The binder covers a patch of β-strands and adjoining loops on ribosomal protein eL20 from a Candidatus Bathyarchaeota archaeon. Here, exposed leucines lie among glutamates and lysines, beside the chain's C-terminal tail.

Target: MGEVKLYEVTGEIKKGKFKTPFTKLIKGMGPKDIVEKIYCEFGSRHKAKRSEVNIFKIEEASERV

Starting nanobody: EVQLVESGGGLVQPGGSLTLSCAASGSTSSINIMAWYRQAPGKKRELVAGINRGGSIVYMDSVKGRFTISRDNAKNSVYLQMNSLRAEDTAVYYCAAFIRSRTLPGVGDAYWGQGTLVTVSS

In silico complex, binder last:
């Protein structure tokens, strides 16, 4: 309940014709939190605008179902 | 199925170092993420560090700069190098392996080790 969980995010950074795929492990409180953290980190580290970051998949690591 | 065996726990003084190891066996080619969790008495299990197949790493904030997770794909093993240990790091440390579920896309199955105790005390 409001617990930090482990996620794997698959996407790409597209700047002009260059596409840089990523598969990033990140922790957060849910998918919305994860999306914001991805945008903030990539804006900071890669100087990527939100329109340049394409998120394809967010997967929660979890216990056996 | 995946079996996980942890080792390396023990008693250590504040400021000391320990290396935890976790060896995976069984269906290891399906393991996507390996991670270390810890559980102190009276607390919920919490993520310490994780690493995926591509080498992407996450740490909990309180261990950044002190702990290092690494993975040896040839040995199907994950390690946690713990430096500058503090009393608050005392816990049972668990190795976890997460695989992609074939029946629930976007949700992985988890396998856990038995845990190894780390005690940081004068």
């Amino acid at each position: 309940m409001g617990e930090v969980k482990l996620y794997e995010v698959t996407g790409e950074i597209k700047k002009g014709k260059f596409k840089t795929p990523f598969t990033k492990l990140i922790k957060g409180m849910g998918p919305k939190d994860i999306v914001e953290k991805i945008y903030c980190e990539f804006g900071s580290r890669h100087k990527a605008k939100r329109s340049e970051v394409n998120i394809f998949k967010i997967e929660e690591a979890s216990e056996r179902v | 199925e995946v079996q996980l065996v942890e080792s390396g726990g023990g008693l250590v003084q504040p400021g000391g170092s320990l290396t935890l190891s976790c060896a995976a066996s069984g269906s290891t080619s399906s393991i996507n993420i390996m991670a270390w969790y810890r559980q102190a008495p009276g607390k919920k299990r919490e993520l310490v560090a994780g690493i995926n197949r591509g080498g992407s790493i996450v740490y909990m904030d309180s261990v950044k700069g002190r702990f290092t997770i690494s993975r040896d794909n040839a040995k199907n093993s994950v390690y946690l190098q713990m430096n500058s240990l503090r009393a608050e790091d005392t816990a049972v440390y668990y190795c976890a392996a997460f695989i992609r579920s074939r029946t629930l896309p976007g949700v992985g199955d988890a396998y856990w080790g038995q845990g190894t105790l780390v005690t940081v005390s004068s």

All structures and binding effects are computed and would need checking by experiment. Numbering is sequential along each chain, not by an antibody scheme, and residues are the binder's unless assigned to the target. Each variant is compared with its parent, the best design so far.

## Variant 1

Problem: What does Leu104Ile do in the third binding loop, CDR3?

Solution: It scores level with the parent and is not kept. Neither isomer makes lasting contact with the target.

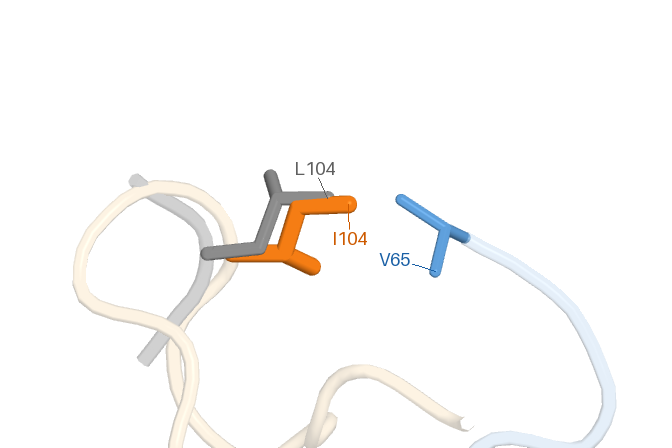
Leu104Ile near target Val65, with the old side chain gray, the new orange and the target blue. Only one of the repeated predictions is pictured each time, with dashes for its possible hydrogen bonds; the text goes by what most predictions agree on, which may be fewer bonds.

## Variant 2

Problem: What if Ile57Leu and Tyr59Phe in CDR2 accompany Leu104Ile?

Solution: Predicted binding is essentially unchanged, and the parent stays. Before and after, positions 57 and 59 only graze target Leu25 and Lys27, so these conservative swaps probably have little to alter.

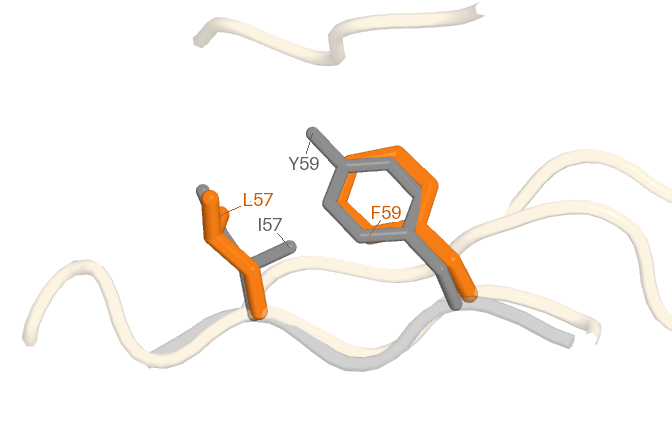
Ile57Leu and Tyr59Phe, with no target residue close enough to draw.

## Variant 3

Problem: How does CDR3 take Gly108Phe with Ala110Pro?

Solution: The variant scores about even with the parent, which stays. The pose changes: position 108 trades a backbone hydrogen bond to target Ser62 for one to target Leu25, and rests against target Leu25 and Lys27. Pro110 meets target Thr23.

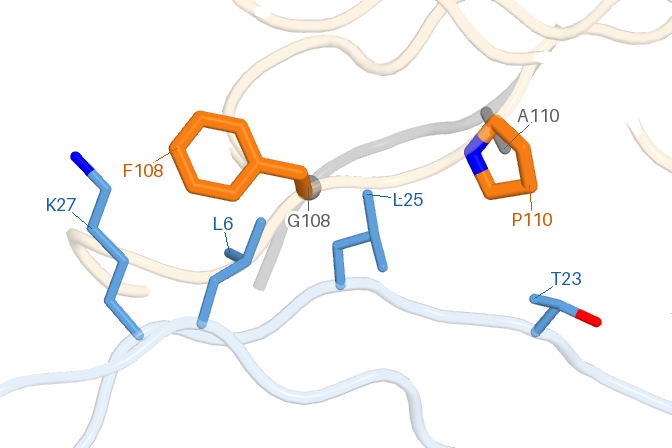
Gly108Phe and Ala110Pro near target Thr23, Leu25 and Lys27, with the old binder overlaid on the new pose.

## Variant 4

Problem: What comes of two positive charges in CDR1, Asn32Arg and Ile33Lys?

Solution: A large predicted loss rules them out. In the parent, Asn32 hydrogen-bonds to target Glu8 and Ile33 lies against target Leu25. Charge may suit that nonpolar contact poorly, but the variant cannot be placed reliably.

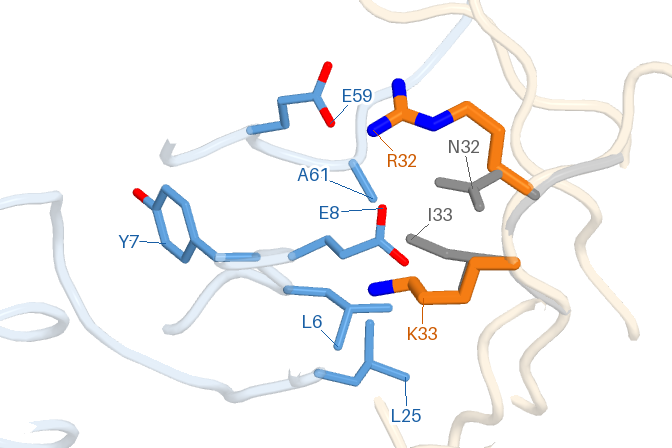
Asn32Arg and Ile33Lys on the parent's pose, near target Glu8 and Leu25.

## Variant 5

Problem: How do Ile51Leu and Ser56Pro fare in CDR2?

Solution: They score far below the parent and are dropped. No dependable pose emerges. Ser56 normally touches target Lys24 and hydrogen-bonds to the backbone of target Leu25; proline, with neither hydroxyl nor amide hydrogen, plausibly breaks that link.

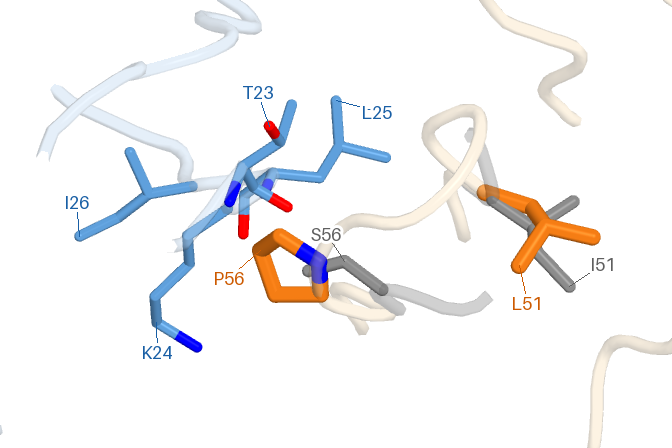
Ile51Leu and Ser56Pro on the parent's pose, near target Lys24 and Leu25.

## Variant 6

Problem: What follows from Ile51Val in CDR2 with Ala110Tyr in CDR3?

Solution: The modelled interface improves, making this the new parent. Where alanine skims the tail, Tyr110 lies along target Ala61, Ser62 and Glu63 and hydrogen-bonds to the Ala61 backbone. Position 51 remains marginal, and Asn32 loses its bond to target Glu8. Fuller tail coverage may explain the gain, though neither mutation is tested alone.

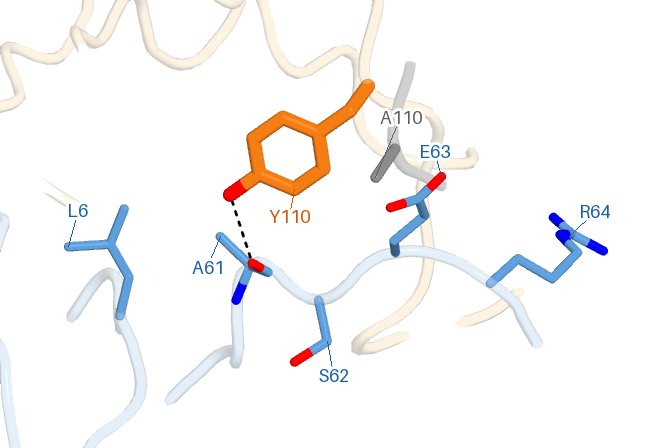
Ala110Tyr beside target Ala61, Ser62 and Glu63.

## Variant 7

Problem: What happens when the reversal Val51Ile comes with Ile57Trp?

Solution: The pair is predicted to diminish binding sharply and is dropped. Both positions only brush target Leu25 in the parent, and the new pose is uncertain, so contacts explain little. Since the starting design accommodates Ile51, bulky tryptophan is the likelier cause.

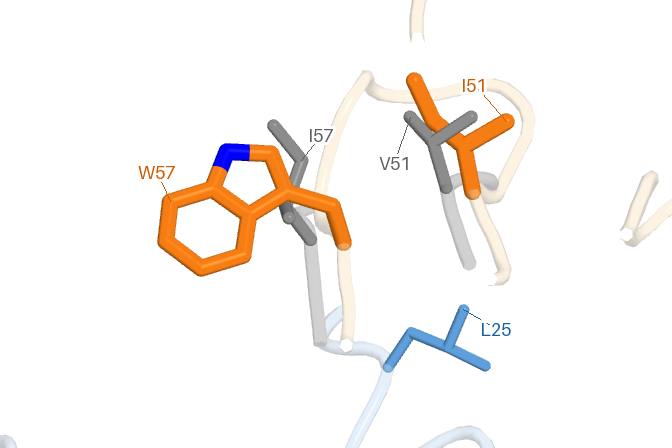
Val51Ile and Ile57Trp near target Leu25.

## Variant 8

Problem: How do the acidic mutations Ser56Glu and Tyr59Asp fare near the target's lysines?

Solution: They score below the parent, which stays. Asp59 gains a backbone hydrogen bond to target Lys27, but Glu56 loses serine's bond to the target Leu25 backbone, and Asn52 loses its bond to the target Thr23 backbone. Those links may matter more than complementary charge.

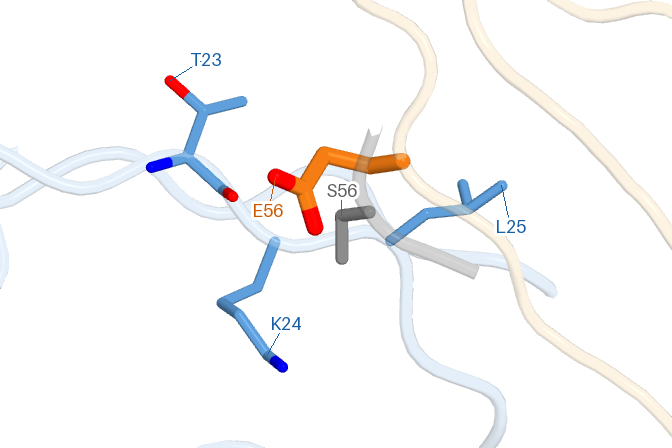
Ser56Glu beside target Thr23, Lys24 and Leu25.

## Variant 9

Problem: What do Ile57Leu, Gly108Gln and Tyr110Asp do together?

Solution: They are predicted to boost binding, and all carry forward. Unlike the loosely engaged glycine, Gln108 hydrogen-bonds to target Glu8, pairs backbones with target Glu60 and touches target Ala61. Asp110 keeps contact with target Glu63 and bonds to the backbone of target Arg64 instead of Ala61, while Leu57 stays peripheral. A neutral amide plausibly suits this acidic patch, but credit belongs to the set.

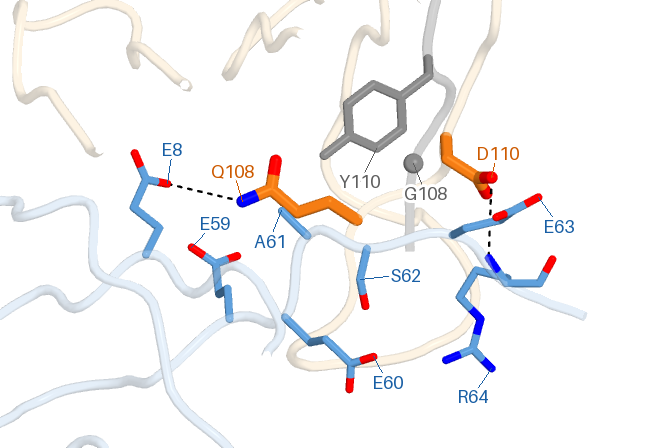
Gly108Gln and Tyr110Asp with target Glu8, Glu60, Glu63 and Arg64.

## Variant 10

Problem: What about Gly50Tyr in CDR2 with Phe98Gln in CDR3?

Solution: The modelled interface deteriorates badly, and the parent stays. With no trustworthy pose, causes are tentative: tyrosine may crowd target Leu25, while glutamine removes the ring resting on target Ala61 and Ser62.

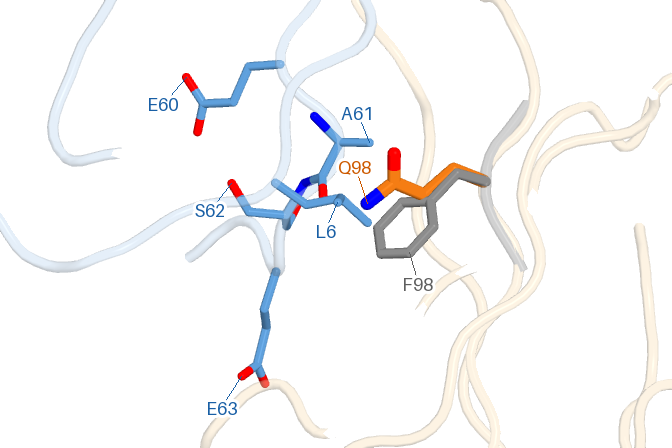
Phe98Gln on the parent's pose, near target Ala61 and Ser62.

## Variant 11

Problem: What does Asp110Pro do alone?

Solution: It brings a predicted gain and is kept. Proline gives up the hydrogen bond to target Arg64 and nestles against target Ser62 and Arg64. Gln108 adds a bond to target Glu59, and framework Tyr37 meets target Glu63, although Arg45 loses its salt bridge there. Proline may help by stiffening the loop or removing negative charge beside a glutamate.

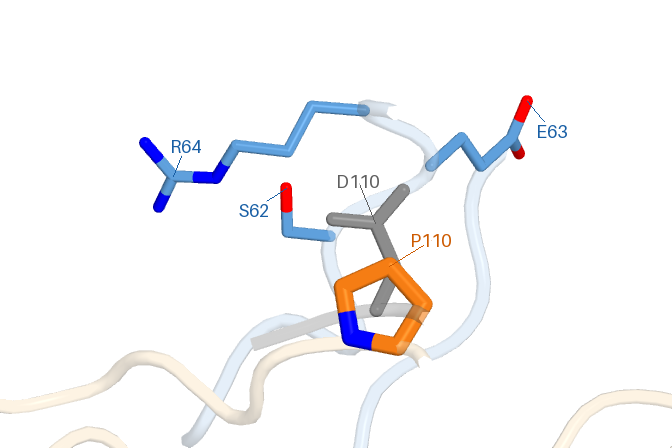
Asp110Pro beside target Ser62, Glu63 and Arg64.

## Variant 12

Problem: How does Gln108Phe behave in this parent?

Solution: It scores far below and is discarded. Glutamine's hydrogen bonds to target Glu8 and Glu59 vanish, as does its backbone pairing with target Glu60 and Ser62. The binder shifts, setting Phe108 against target Leu25 and Lys27, perhaps because the ring cannot replace the amide's bonds.

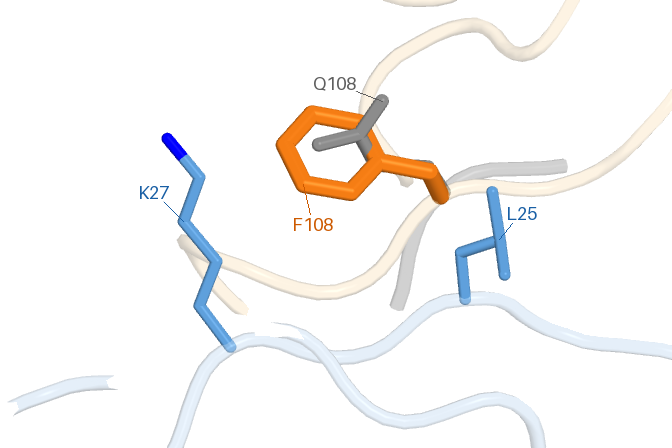
Gln108Phe near target Leu25 and Lys27, with the old binder overlaid on the new pose.

## Variant 13

Problem: What results from Asn32Lys in CDR1 with Val51Ile in CDR2?

Solution: The variant scores above the parent and replaces it. Lys32 forfeits asparagine's bond to target Glu8, and position 51 still just grazes target Leu25. Arg45 regains its salt bridge to target Glu63, while Arg100 loses bridges to target Glu8 and Glu59. Lysine may suit the acidic surroundings, but the contacts do not clearly explain the gain.

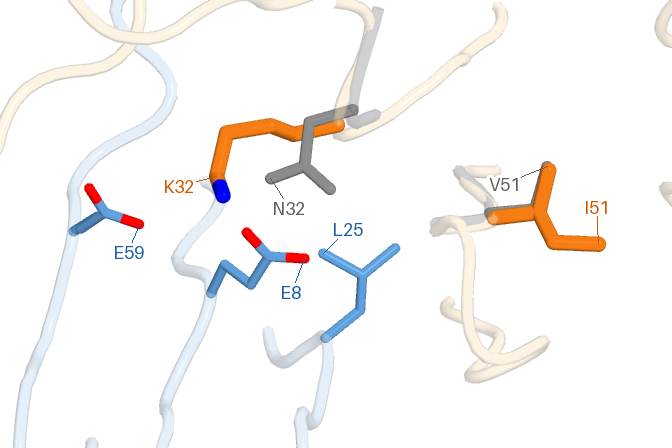
Asn32Lys and Val51Ile with target Glu8, Leu25 and Glu59.

## Variant 14

Problem: Where do Asn52Gly and Pro110Arg lead?

Solution: They give a large predicted loss and are dropped. The pose is unresolved. Glycine lacks the amide with which Asn52 can link target Glu8 and the Thr23 backbone, and arginine replaces a proline fitted along target Ser62 to Val65. Either could be responsible.

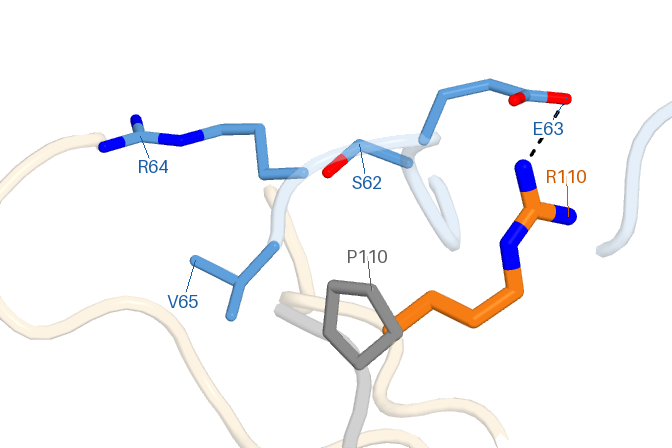
Pro110Arg beside target Ser62 through Val65.

## Variant 15

Problem: How does CDR2 respond to Gly50Gln with Asn52Arg?

Solution: The modelled interface deteriorates severely, so the parent stays. Arginine could in principle pair with target Glu8, yet no convincing pose appears. The longer side chains may overfill the space beside target Leu25 and disrupt the bonds asparagine makes.

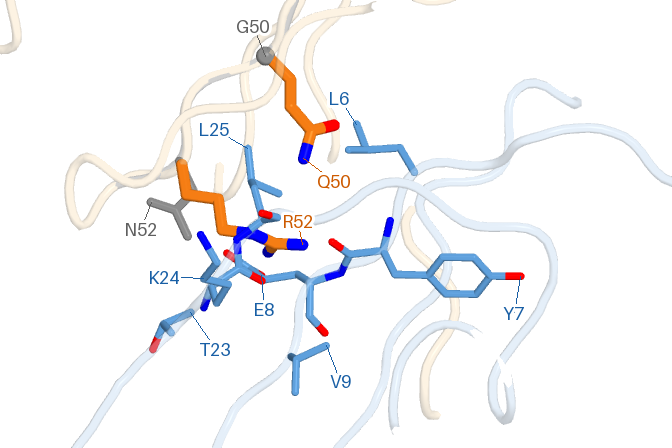
Gly50Gln and Asn52Arg on the parent's pose, near target Glu8, Thr23 and Leu25.

## Variant 16

Problem: What is the effect of Gly50Leu, Phe98Trp and Gly106Glu?

Solution: They are predicted to diminish binding greatly and are not kept. Placement is uncertain. In the parent, Gly50 skims target Leu25, Phe98 rests on target Ala61, and Gly106 pairs backbones with target Glu60. Extra bulk, or an acid among acids, could upset that fit.

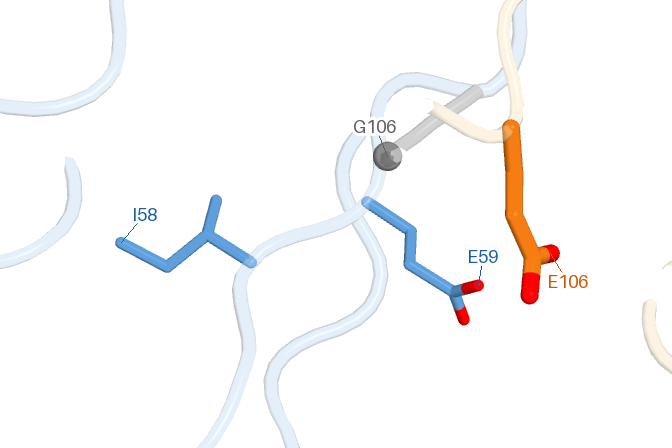
Gly106Glu on the parent's pose, near target Ile58 and Glu59.

## Variant 17

Problem: What happens with Lys32Ser and Gln108Phe?

Solution: The variant scores far below the parent, which stays. Ser32 has no stable target contact, and the pose changes, exchanging glutamine's polar network for Phe108 contacts with target Leu25 and Lys27, as in variant 12.

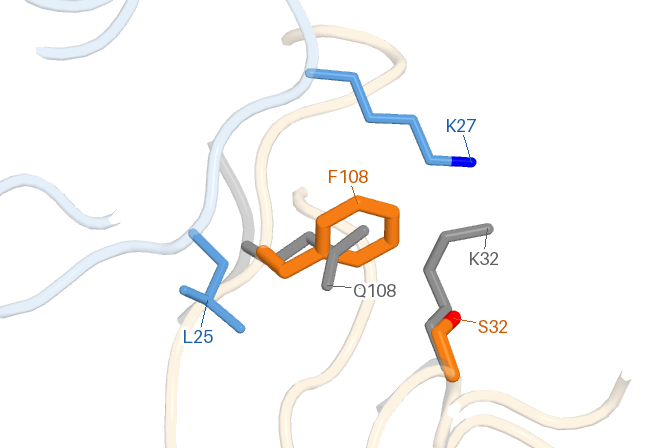
Lys32Ser and Gln108Phe with target Leu25 and Lys27, the old binder overlaid on the new pose.

## Variant 18

Problem: And if Lys32Glu accompanies Gln108Phe?

Solution: The predicted loss is large, and the parent stays. Glu32 finds no lasting partner, while Phe108 settles on target Leu6, Leu25 and Lys27 in an altered pose. Phenylalanine is the likely cause, since it produces a similar loss alone.

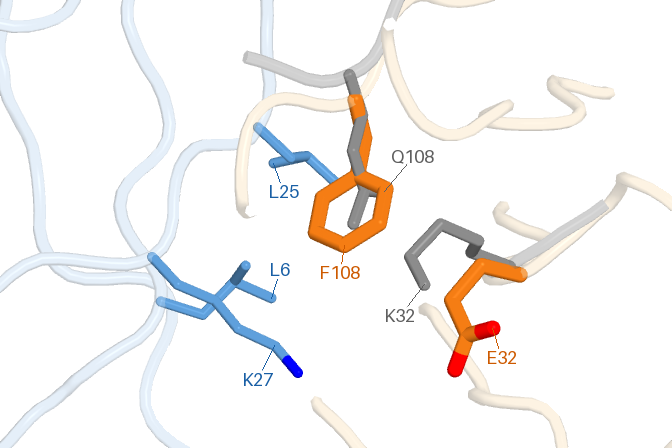
Lys32Glu and Gln108Phe with target Leu6, Leu25 and Lys27, the old binder overlaid on the new pose.

## What the target wants

The best design is variant 13, which scores far above the start and carries Asn32Lys, Ile57Leu, Gly108Gln and Ala110Pro.

Final nanobody: EVQLVESGGGLVQPGGSLTLSCAASGSTSSIKIMAWYRQAPGKKRELVAGINRGGSLVYMDSVKGRFTISRDNAKNSVYLQMNSLRAEDTAVYYCAAFIRSRTLPGVQDPYWGQGTLVTVSS

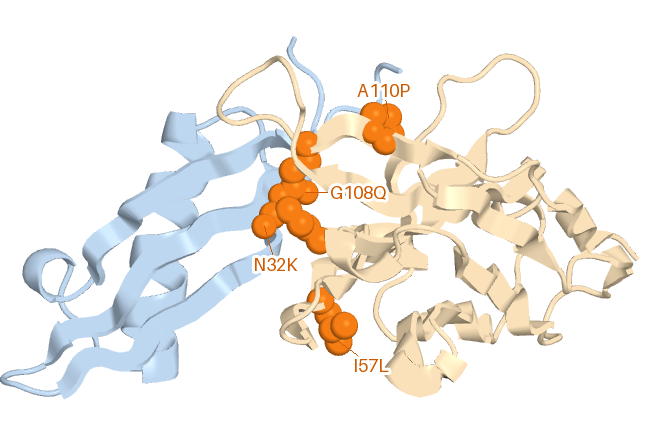
The final complex, with the target pale blue, the binder pale orange and side chains that differ from the start as orange spheres.

The predictions favor a CDR3 whose backbone pairs with target Glu60 and Ser62, using Gly106 and Gln108. Single mutations support two choices: glutamine over phenylalanine at 108, where it hydrogen-bonds to target Glu8 and Glu59, and proline over aspartate at 110, against the tail.

Elsewhere, the evidence comes from contacts and combined mutations. It favors compact polar Asn52 and Ser56 for bonding to the target backbone, and nonpolar Ile33, Leu47, Val58 and Phe98 over target Leu6, Leu25 and Ala61. Framework Lys44, Arg45 and Asp61 add salt bridges to target Glu3, Glu63 and Lys27, respectively.

The predictions disfavor Phe108, which accompanies a changed pose every time. With less certainty about individual causes, they also argue against enlarging Gly50, charging position 33, putting tryptophan at 57, or replacing Asn52, Ser56 or Phe98.